The starting design is a nanobody against a YchJ family metal-binding protein from an unclassified Thiomicrorhabdus.

Target: MIDEQECDCGSGKSFTECCGPILAGKKVAESAEALMRSRYCAFKRKNESYLLASWANETRPESIEFTPDLEWVKLQINGRKMGRKKDSEGWVTFVAHYRMGQSGLTGYLHEKSYFRKEADGLWRYVDGEVKSS

Starting nanobody: QVQLQESGGGLVQAGGSLRLSCAASGNVSQINFMGWYRQAPGKEREFVAGILGEDSSDADSVKGRFTISRDNAKNTVYLQMNSLKPEDTAVYYCAAIEVRLQKTYWGQGTQVTVSS

Backbone model:
Amino acid sequence: MIDEQECDCGSGKSFTECCGPILAGKKVAESAEALMRSRYCAFKRKNESYLLASWANETRPESIEFTPDLEWVKLQINGRKMGRKKDSEGWVTFVAHYRMGQSGLTGYLHEKSYFRKEADGLWRYVDGEVKSS
Amino acid sequence: QVQLQESGGGLVQAGGSLRLSCAASGNVSQINFMGWYRQAPGKEREFVAGILGEDSSDADSVKGRFTISRDNAKNTVYLQMNSLKPEDTAVYYCAAIEVRLQKTYWGQGTQVTVSS
């Protein structure tokens, strides 16, 4: 029996049936939540190209300098407002936990993220409001 | 953007003390972690001490000798270095991390030289 890798986003599905195809470009995220989960996995995997491609143009950084010592350890989705397939915008509230590898210090990011379905039909991350961290 | 200004380095005899300061300016409200790293000639940069929220941690090599602290009103972290050894000789860098954007800011570094 071969154990399938559980998706890091915490959906309960395997990676190959959750964020994997989205990161590979074989499927698109069909909701703000799906995009949020895929971006969490991309951050954990330091996938810069996917992160920049899924970022709205007006807020996108030129590049991402991943913090080398930071490891994302858990994502919890706390709330959603709109962001379904037929909507054009959406909000996802989450808590993402992290650990600093060398210090052993732990923290969390509590953010309400805003997403928009762009003219090309793709969901993109716009920005977020940090609620606590 | 965030700028970090280190100060307090210098030459000190073994067994002595120094206090490093790192003042953060700019858009500092989103900084989660501040800490100190050091790099001796020919070696990789290594963690020394850090602070995240109310918690702090220090590397085994400096445990009991170095203490990190923070003045939130001044957006400044300090590294009190006691019982200095020649092995502590390095350029000390302040770092600040904005976790949301995966952005690490580095100071220019301050030289600490410990003579025997």
């Amino acid at each position: 029996m071969i154990d399938e890798q559980e998706c890091d986003c915490g959906s309960g599905k395997s990676f190959t049936e959750c964020c994997g195809p989205i990161l590979a470009g074989k499927k698109v995220a069909e909701s703000a939540e799906a995009l949020m989960r895929s971006r969490y996995c991309a951050f954990k995997r330091k996938n810069e190209s996917y992160l920049l491609a899924s970022w709205a143009n007006e807020t996108r950084p030129e590049s991402i300098e991943f913090t080398p010592d930071l490891e994302w350890v858990k994502l919890q989705i706390n709330g959603r407002k709109m962001g379904r397939k037929k909507d054009s915008e959406g909000w996802v509230t989450f808590v993402a936990h992290y650990r600093m590898g060398q210090s052993g210090l732990t923290g969390y990011l509590h953010e309400k993220s805003y997403f928009r379905k762009e003219a090309d039909g793709l969901w993109r991350y716009v920005d977020g409001e940090v609620k606590s961290s | 953007q965030v700028q970090l200004q280190e100060s307090g380095g210098g030459l000190v005899q073994a067994g002595g003390s120094l206090r490093l300061s790192c003042a953060a300016s700019g858009n500092v409200s989103q900084i989660n972690f501040m800490g100190w790293y050091r790099q001796a000639p020919g070696k990789e940069r290594e963690f020394v001490a850090g602070i995240l929220g109310e918690d702090s941690s220090d590397a085994d090599s400096v445990k009991g000798r170095f203490t990190i602290s923070r003045d939130n009103a001044k957006n400044t972290v300090y590294l009190q270095m006691n019982s200095l050894k020649p092995e502590d000789t390095a350029v000390y860098y302040c770092a600040a991390i904005e976790v949301r954007l995966q952005k690490t800011y580095w100071g220019q570094g301050t030289q600490v030289t410990v003579s025997s």

Numbering is sequential along each chain, with no antibody scheme. The binder's CDR3 lies against target strand residues and the loop around target T67. CDR1, CDR2 and framework residue F47 gather around target Q102, S103 and L105, while binder N32 hydrogen-bonds to target S133. All structures and outcomes here are computed, and no binding has been measured. Each trial changes the best design so far and is compared with it.

Problem: Binder L52 packs against target Y98, L105 and T106, and binder L101 against target W55. Is L52M+L101Y predicted to give a better, worse or equivalent binder?

Solution: About equivalent, so it is not kept. Methionine trades target T106 for M100, while tyrosine finds no steady partner. The contact with target W55 seems dispensable.

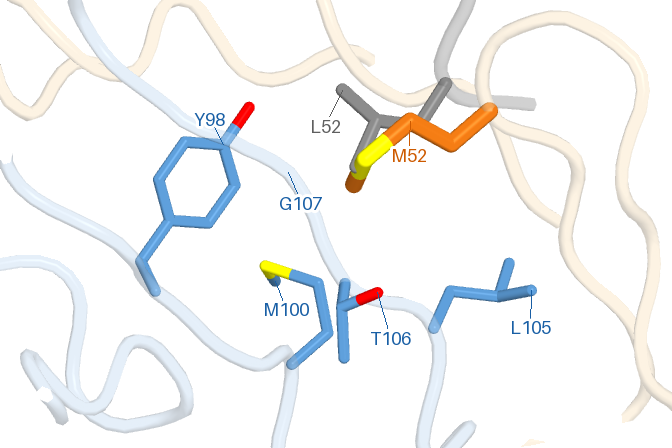
L52M near target Y98, M100 and L105, with the old side chain gray, the new one orange and target residues blue. These views use one predicted model apiece and draw its polar contacts as dashes; a bond that most other predictions lack is treated as absent in the text.

Problem: Binder R100 packs against target L109, forms a salt bridge with E111 and hydrogen-bonds to Y125. Does L52A+R100V favor or disfavor predicted complex formation?

Solution: It strongly disfavors it. Alanine reaches only target L105, and valine touches target L109 and V130 without arginine's polar bonds. Either loss could be responsible.

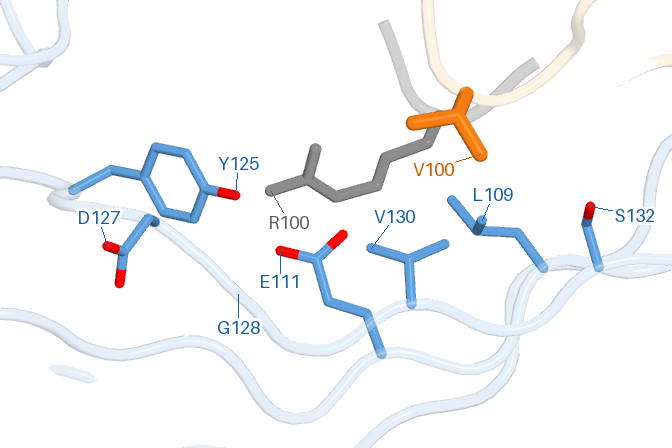
R100V near target L109, E111 and Y125.

Problem: With the same leucine and arginine contacts at stake, what does L52M+R100I do to the predicted strength of the complex?

Solution: It weakens it. Methionine keeps leucine's partners, but isoleucine shifts to target V130 and S132. Since L52M appeared in a neutral trial, losing arginine's charge and reach is the likelier cause.

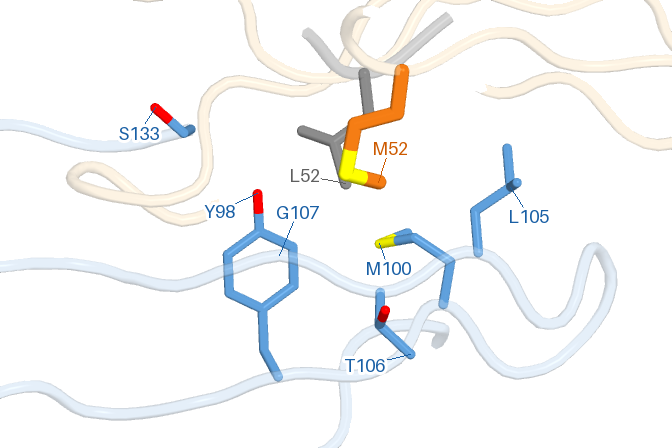
L52M near target Y98, L105 and T106.

Problem: Binder N32 hydrogen-bonds to target S133, and binder F33 rests on target L105. Should N32S+F33G be expected to bind better, worse or equally well?

Solution: Worse. Serine preserves the hydrogen bond, whereas glycine makes no lasting contact. Removing the ring probably leaves target L105 poorly covered.

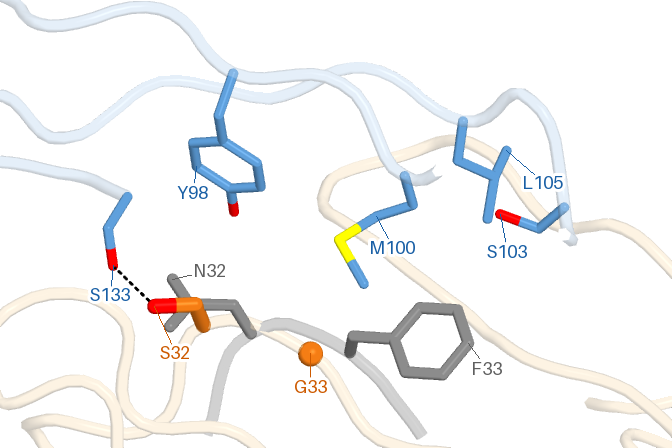
N32S+F33G near target L105 and S133.

Problem: Binder V99 sits against target L70, W72 and Y98, the last shared with binder L52. Is modelled complex formation favored or disfavored by L52Q+V99T?

Solution: Heavily disfavored, with no reliable binding arrangement emerging. Both changes bring polar groups to largely hydrophobic surfaces, where shedding water may go unrewarded.

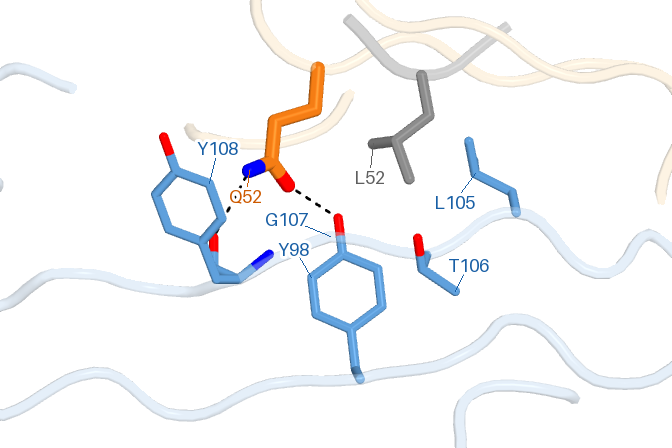
L52Q near target Y98, L105 and T106.

Problem: Binder S57 hydrogen-bonds to the backbone of target S103 and, like binder F33, touches target L105. How does F33G+S57E affect the computed strength of the complex?

Solution: It weakens it greatly. Glycine again loses contact, and glutamate still packs but lacks serine's hydrogen bond. Unable to donate to a backbone carbonyl, glutamate may compound the loss of the ring.

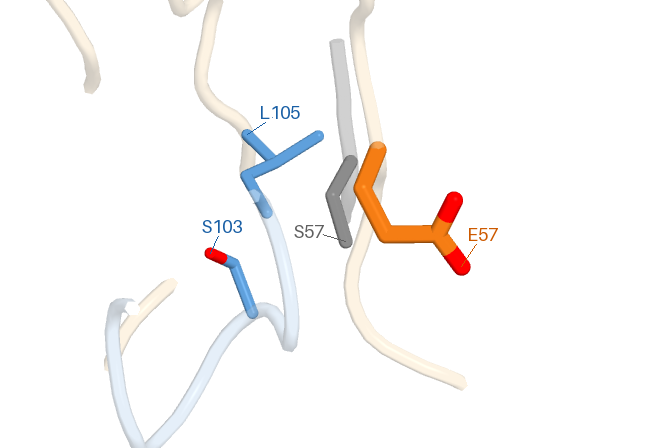
S57E near target S103 and L105.

Problem: Binder G50 grazes target L105, and binder K103 grazes target T67. Evaluate G50K+K103E: a better, worse or equivalent predicted binder?

Solution: Much worse. The new lysine packs against target L105, and glutamate has no steady partner. Binder F47 loses its packing and binder S57 its hydrogen bond, suggesting that bulk at position 50 pushes this region apart.

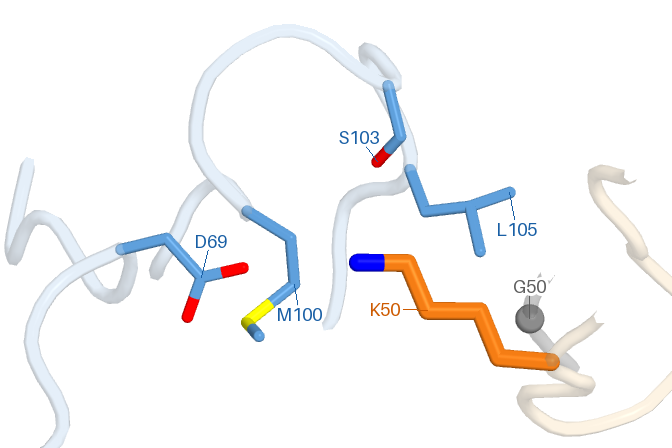
G50K near target M100, S103 and L105.

Problem: Binder Q102 packs against target F43 and F66 and hydrogen-bonds to the target T67 backbone, while binder L52 lies against target Y98, L105 and T106. Does L52I+Q102D favor or disfavor predicted complex formation?

Solution: It favors it, and both changes are carried forward. Isoleucine holds target Y98 and L105. Aspartate keeps glutamine's contacts and adds a hydrogen bond to target T67. A short acceptor may suit this loop, though neither change is tested alone.

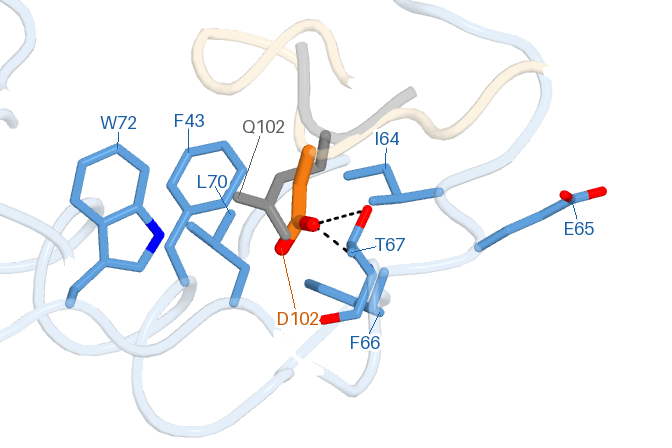
Q102D near target F43, F66 and T67.

Problem: Binder G50 skims target L105, and binder I52 packs against target Y98 and L105. What does G50I+I52V do to the modelled strength of the complex?

Solution: It weakens it sharply. The new isoleucine meets target M100, valine loses target Y98, and binder F33 moves off target L105. Crowding at position 50 and shorter reach at 52 are both plausible causes.

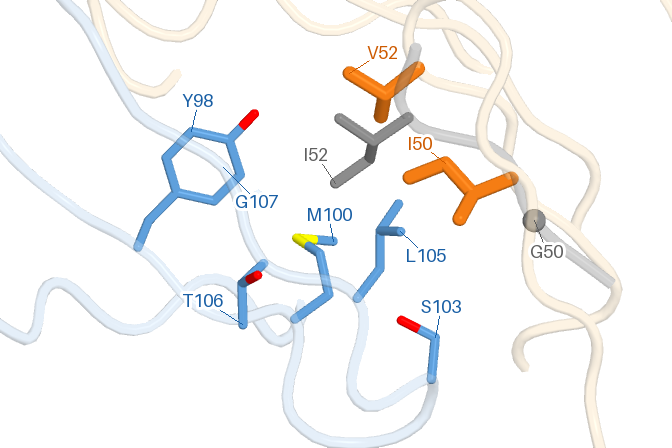
G50I+I52V near target Y98, M100 and L105.

Problem: Binder F33 now touches target M100 and L105, and binder I97 touches target T67 and M100. Is F33Y+I97V predicted to be better, worse or equivalent?

Solution: Better, and it becomes the best design so far. Tyrosine preserves the ring's packing, while valine retains only target T67. Binder D102 also loses its added hydrogen bond, so the contacts do not explain the gain.

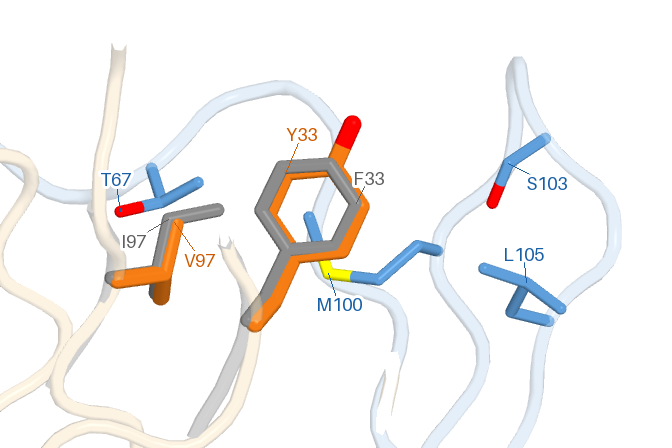
F33Y+I97V near target T67, M100 and L105.

Problem: Binder G50 lies just by target L105, and binder V99 meets target L70, W72 and Y98. Is computed complex formation favored or disfavored by G50L+V99I?

Solution: Strongly disfavored. Leucine packs against target M100 and L105, while binder Y33 loses the latter. Isoleucine exchanges target L70 for L109. Again, a side chain at position 50 seems to displace its neighbors, though V99I may contribute.

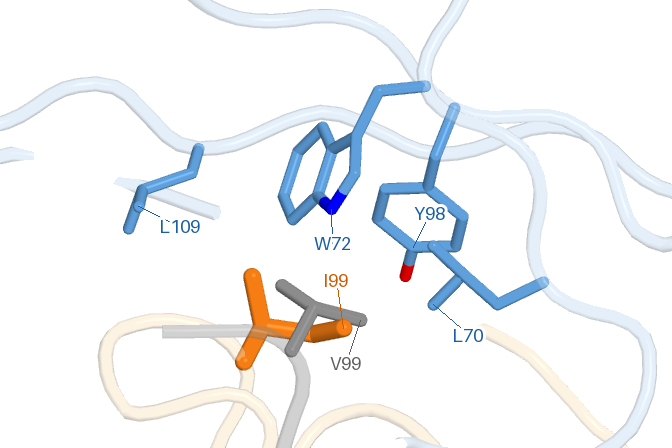
V99I near target L70, W72, Y98 and L109.

Problem: Binder Y33 covers target M100 and L105. Binder R100 contacts target L109, E111 and Y125, with its salt bridge now to D127. What does Y33R+R100N do to the predicted strength of the complex?

Solution: It weakens it severely, leaving no dependable model of the complex. A likely reading is that charge suits the hydrophobic patch poorly, while short, neutral asparagine cannot replace a salt bridge.

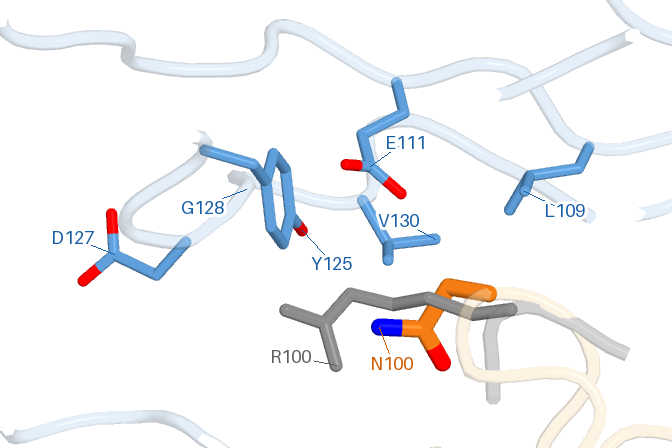
R100N near target E111, Y125 and D127.

Problem: Binder Q30 touches target V130, and binder T104 hydrogen-bonds to target T67. Should Q30M+T104S be expected to bind better, worse or equally well?

Solution: About equally well, and it is not kept. Methionine has no steady contact, and serine only brushes target T67. Binder D102 regains a hydrogen bond there, perhaps compensating.

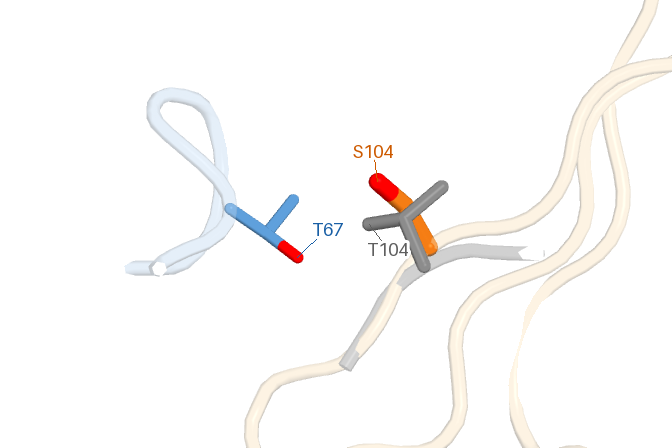
T104S beside target T67.

Problem: Binder I51 and D55 each make only glancing contact with target L105. Does I51L+D55T favor or disfavor predicted complex formation?

Solution: Neither, so the best design so far stands. Leucine stays peripheral, and threonine packs against target L105 without evident benefit. These positions probably bear little of the load.

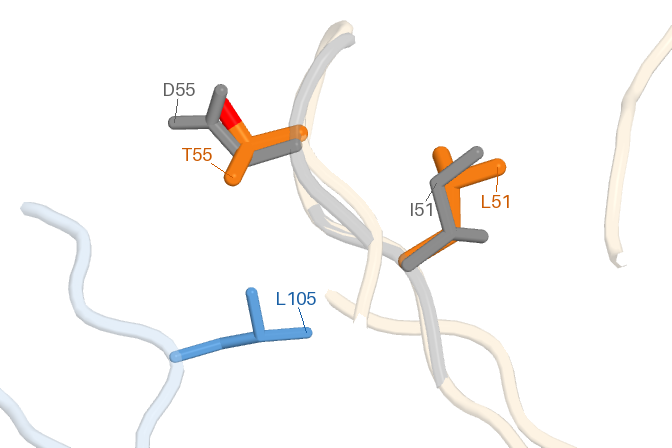
I51L+D55T beside target L105.

Problem: Binder G50 borders target L105, and binder R100 bonds to target Y125 and D127. How does G50N+R100M affect the modelled strength of the complex?

Solution: It weakens it greatly. Asparagine hydrogen-bonds to target S103, but binder S57 loses its bond there and binder Y33 leaves target L105. Methionine packs against target L109, E111 and G128 without polar bonds. Both crowding and lost charge may matter.

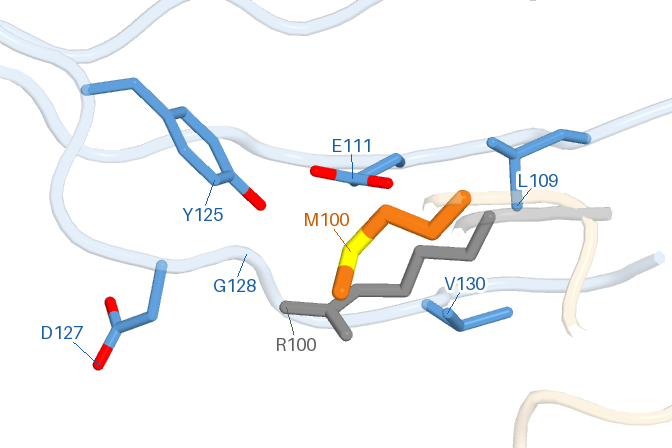
R100M near target L109, E111, Y125 and D127.

Problem: Binder Q30 rests on target V130, while binder E98 has no steady target contact. Evaluate Q30S+E98I: a better, worse or equivalent predicted binder?

Solution: Better, and both changes are kept. Neither new residue holds a target contact, but binder D102 gains backbone hydrogen bonds with target F66 and T67, and the backbone of binder T104 bonds to target T67. The effect may be indirect, with isoleucine favoring an extended CDR3 backbone.

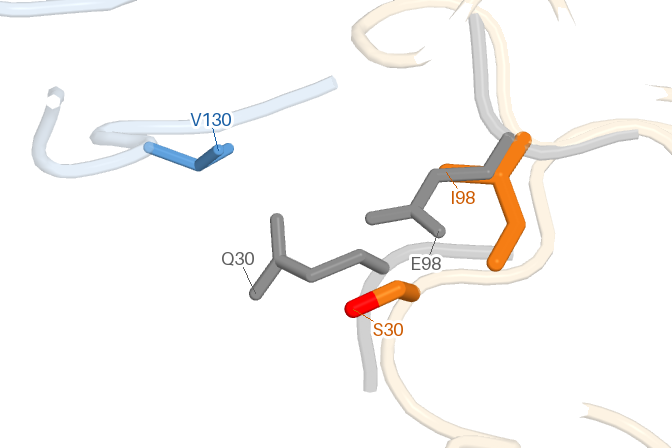
Q30S+E98I with target V130.

Problem: Binder V99 nestles against target L70, W72 and Y98, and binder D102 pairs with the backbone of target F66 and T67. Is modelled complex formation favored or disfavored by V99M+D102N?

Solution: Strongly disfavored. Methionine keeps valine's partners and adds target M100, but asparagine loses the backbone pairing, and binder R100 loses a salt bridge to target E111. Extra bulk or the missing negative charge may shift CDR3.

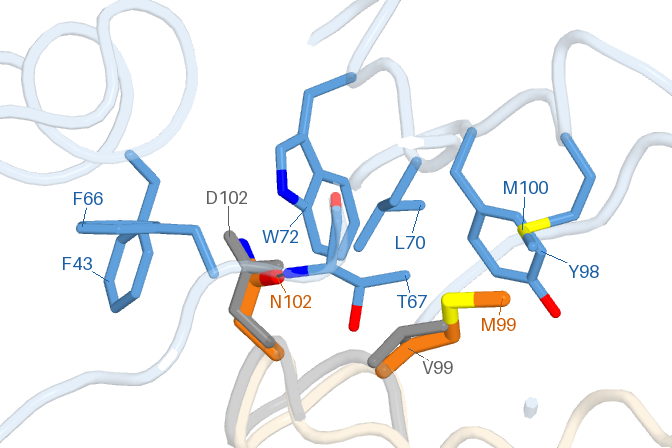
V99M+D102N near target F66, T67, W72 and Y98.

Problem: Binder V99 occupies its hydrophobic patch, and binder T104 hydrogen-bonds to target T67. What does V99W+T104L do to the predicted strength of the complex?

Solution: It weakens it drastically, and no convincing arrangement is found. Tryptophan is probably too large for valine's place, and leucine lacks threonine's hydroxyl.

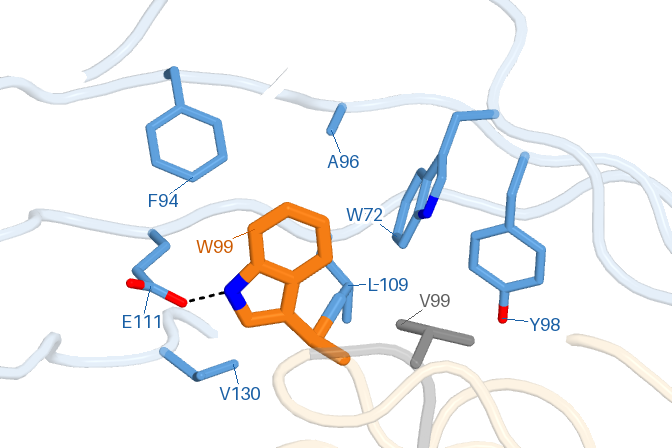
V99W near target W72, Y98 and L109.

The best design overall carries Q30S+F33Y+L52I+I97V+E98I+Q102D. It is predicted to bind far better than the start, with a confidently modelled interface.

Final nanobody: QVQLQESGGGLVQAGGSLRLSCAASGNVSSINYMGWYRQAPGKEREFVAGIIGEDSSDADSVKGRFTISRDNAKNTVYLQMNSLKPEDTAVYYCAAVIVRLDKTYWGQGTQVTVSS

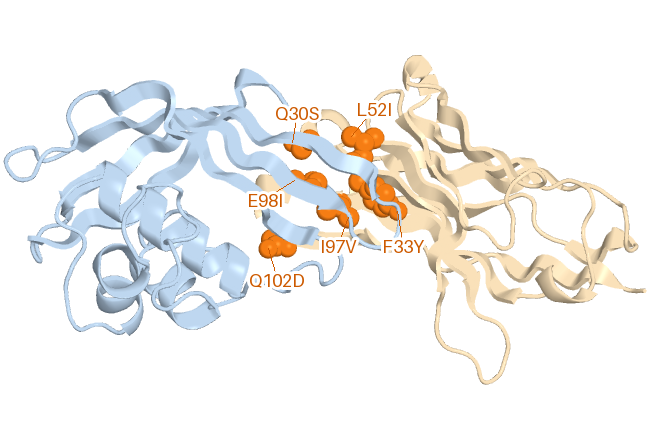
The final complex, with the target pale blue, the binder pale orange and side chains that differ from the start as orange spheres.

The predictions favor closely fitted hydrophobic cover for target Y98, M100 and L105: an aromatic ring at binder position 33 and isoleucine, leucine or methionine at 52. They favor glycine at 50 and serine at 57, which bonds to the target S103 backbone. Against target L70, W72 and Y98, they favor valine at 99.

On the polar side, they favor arginine at 100, reaching target Y125 and the acidic E111 or D127. The best design meets target F66 and T67 with aspartate at 102 and threonine at 104, supported by backbone hydrogen bonds.

The changes to avoid are adding a side chain at 50, removing the ring at 33, replacing the arginine at 100, and making 99 larger or polar. All came paired with other changes, so their individual costs remain inferences.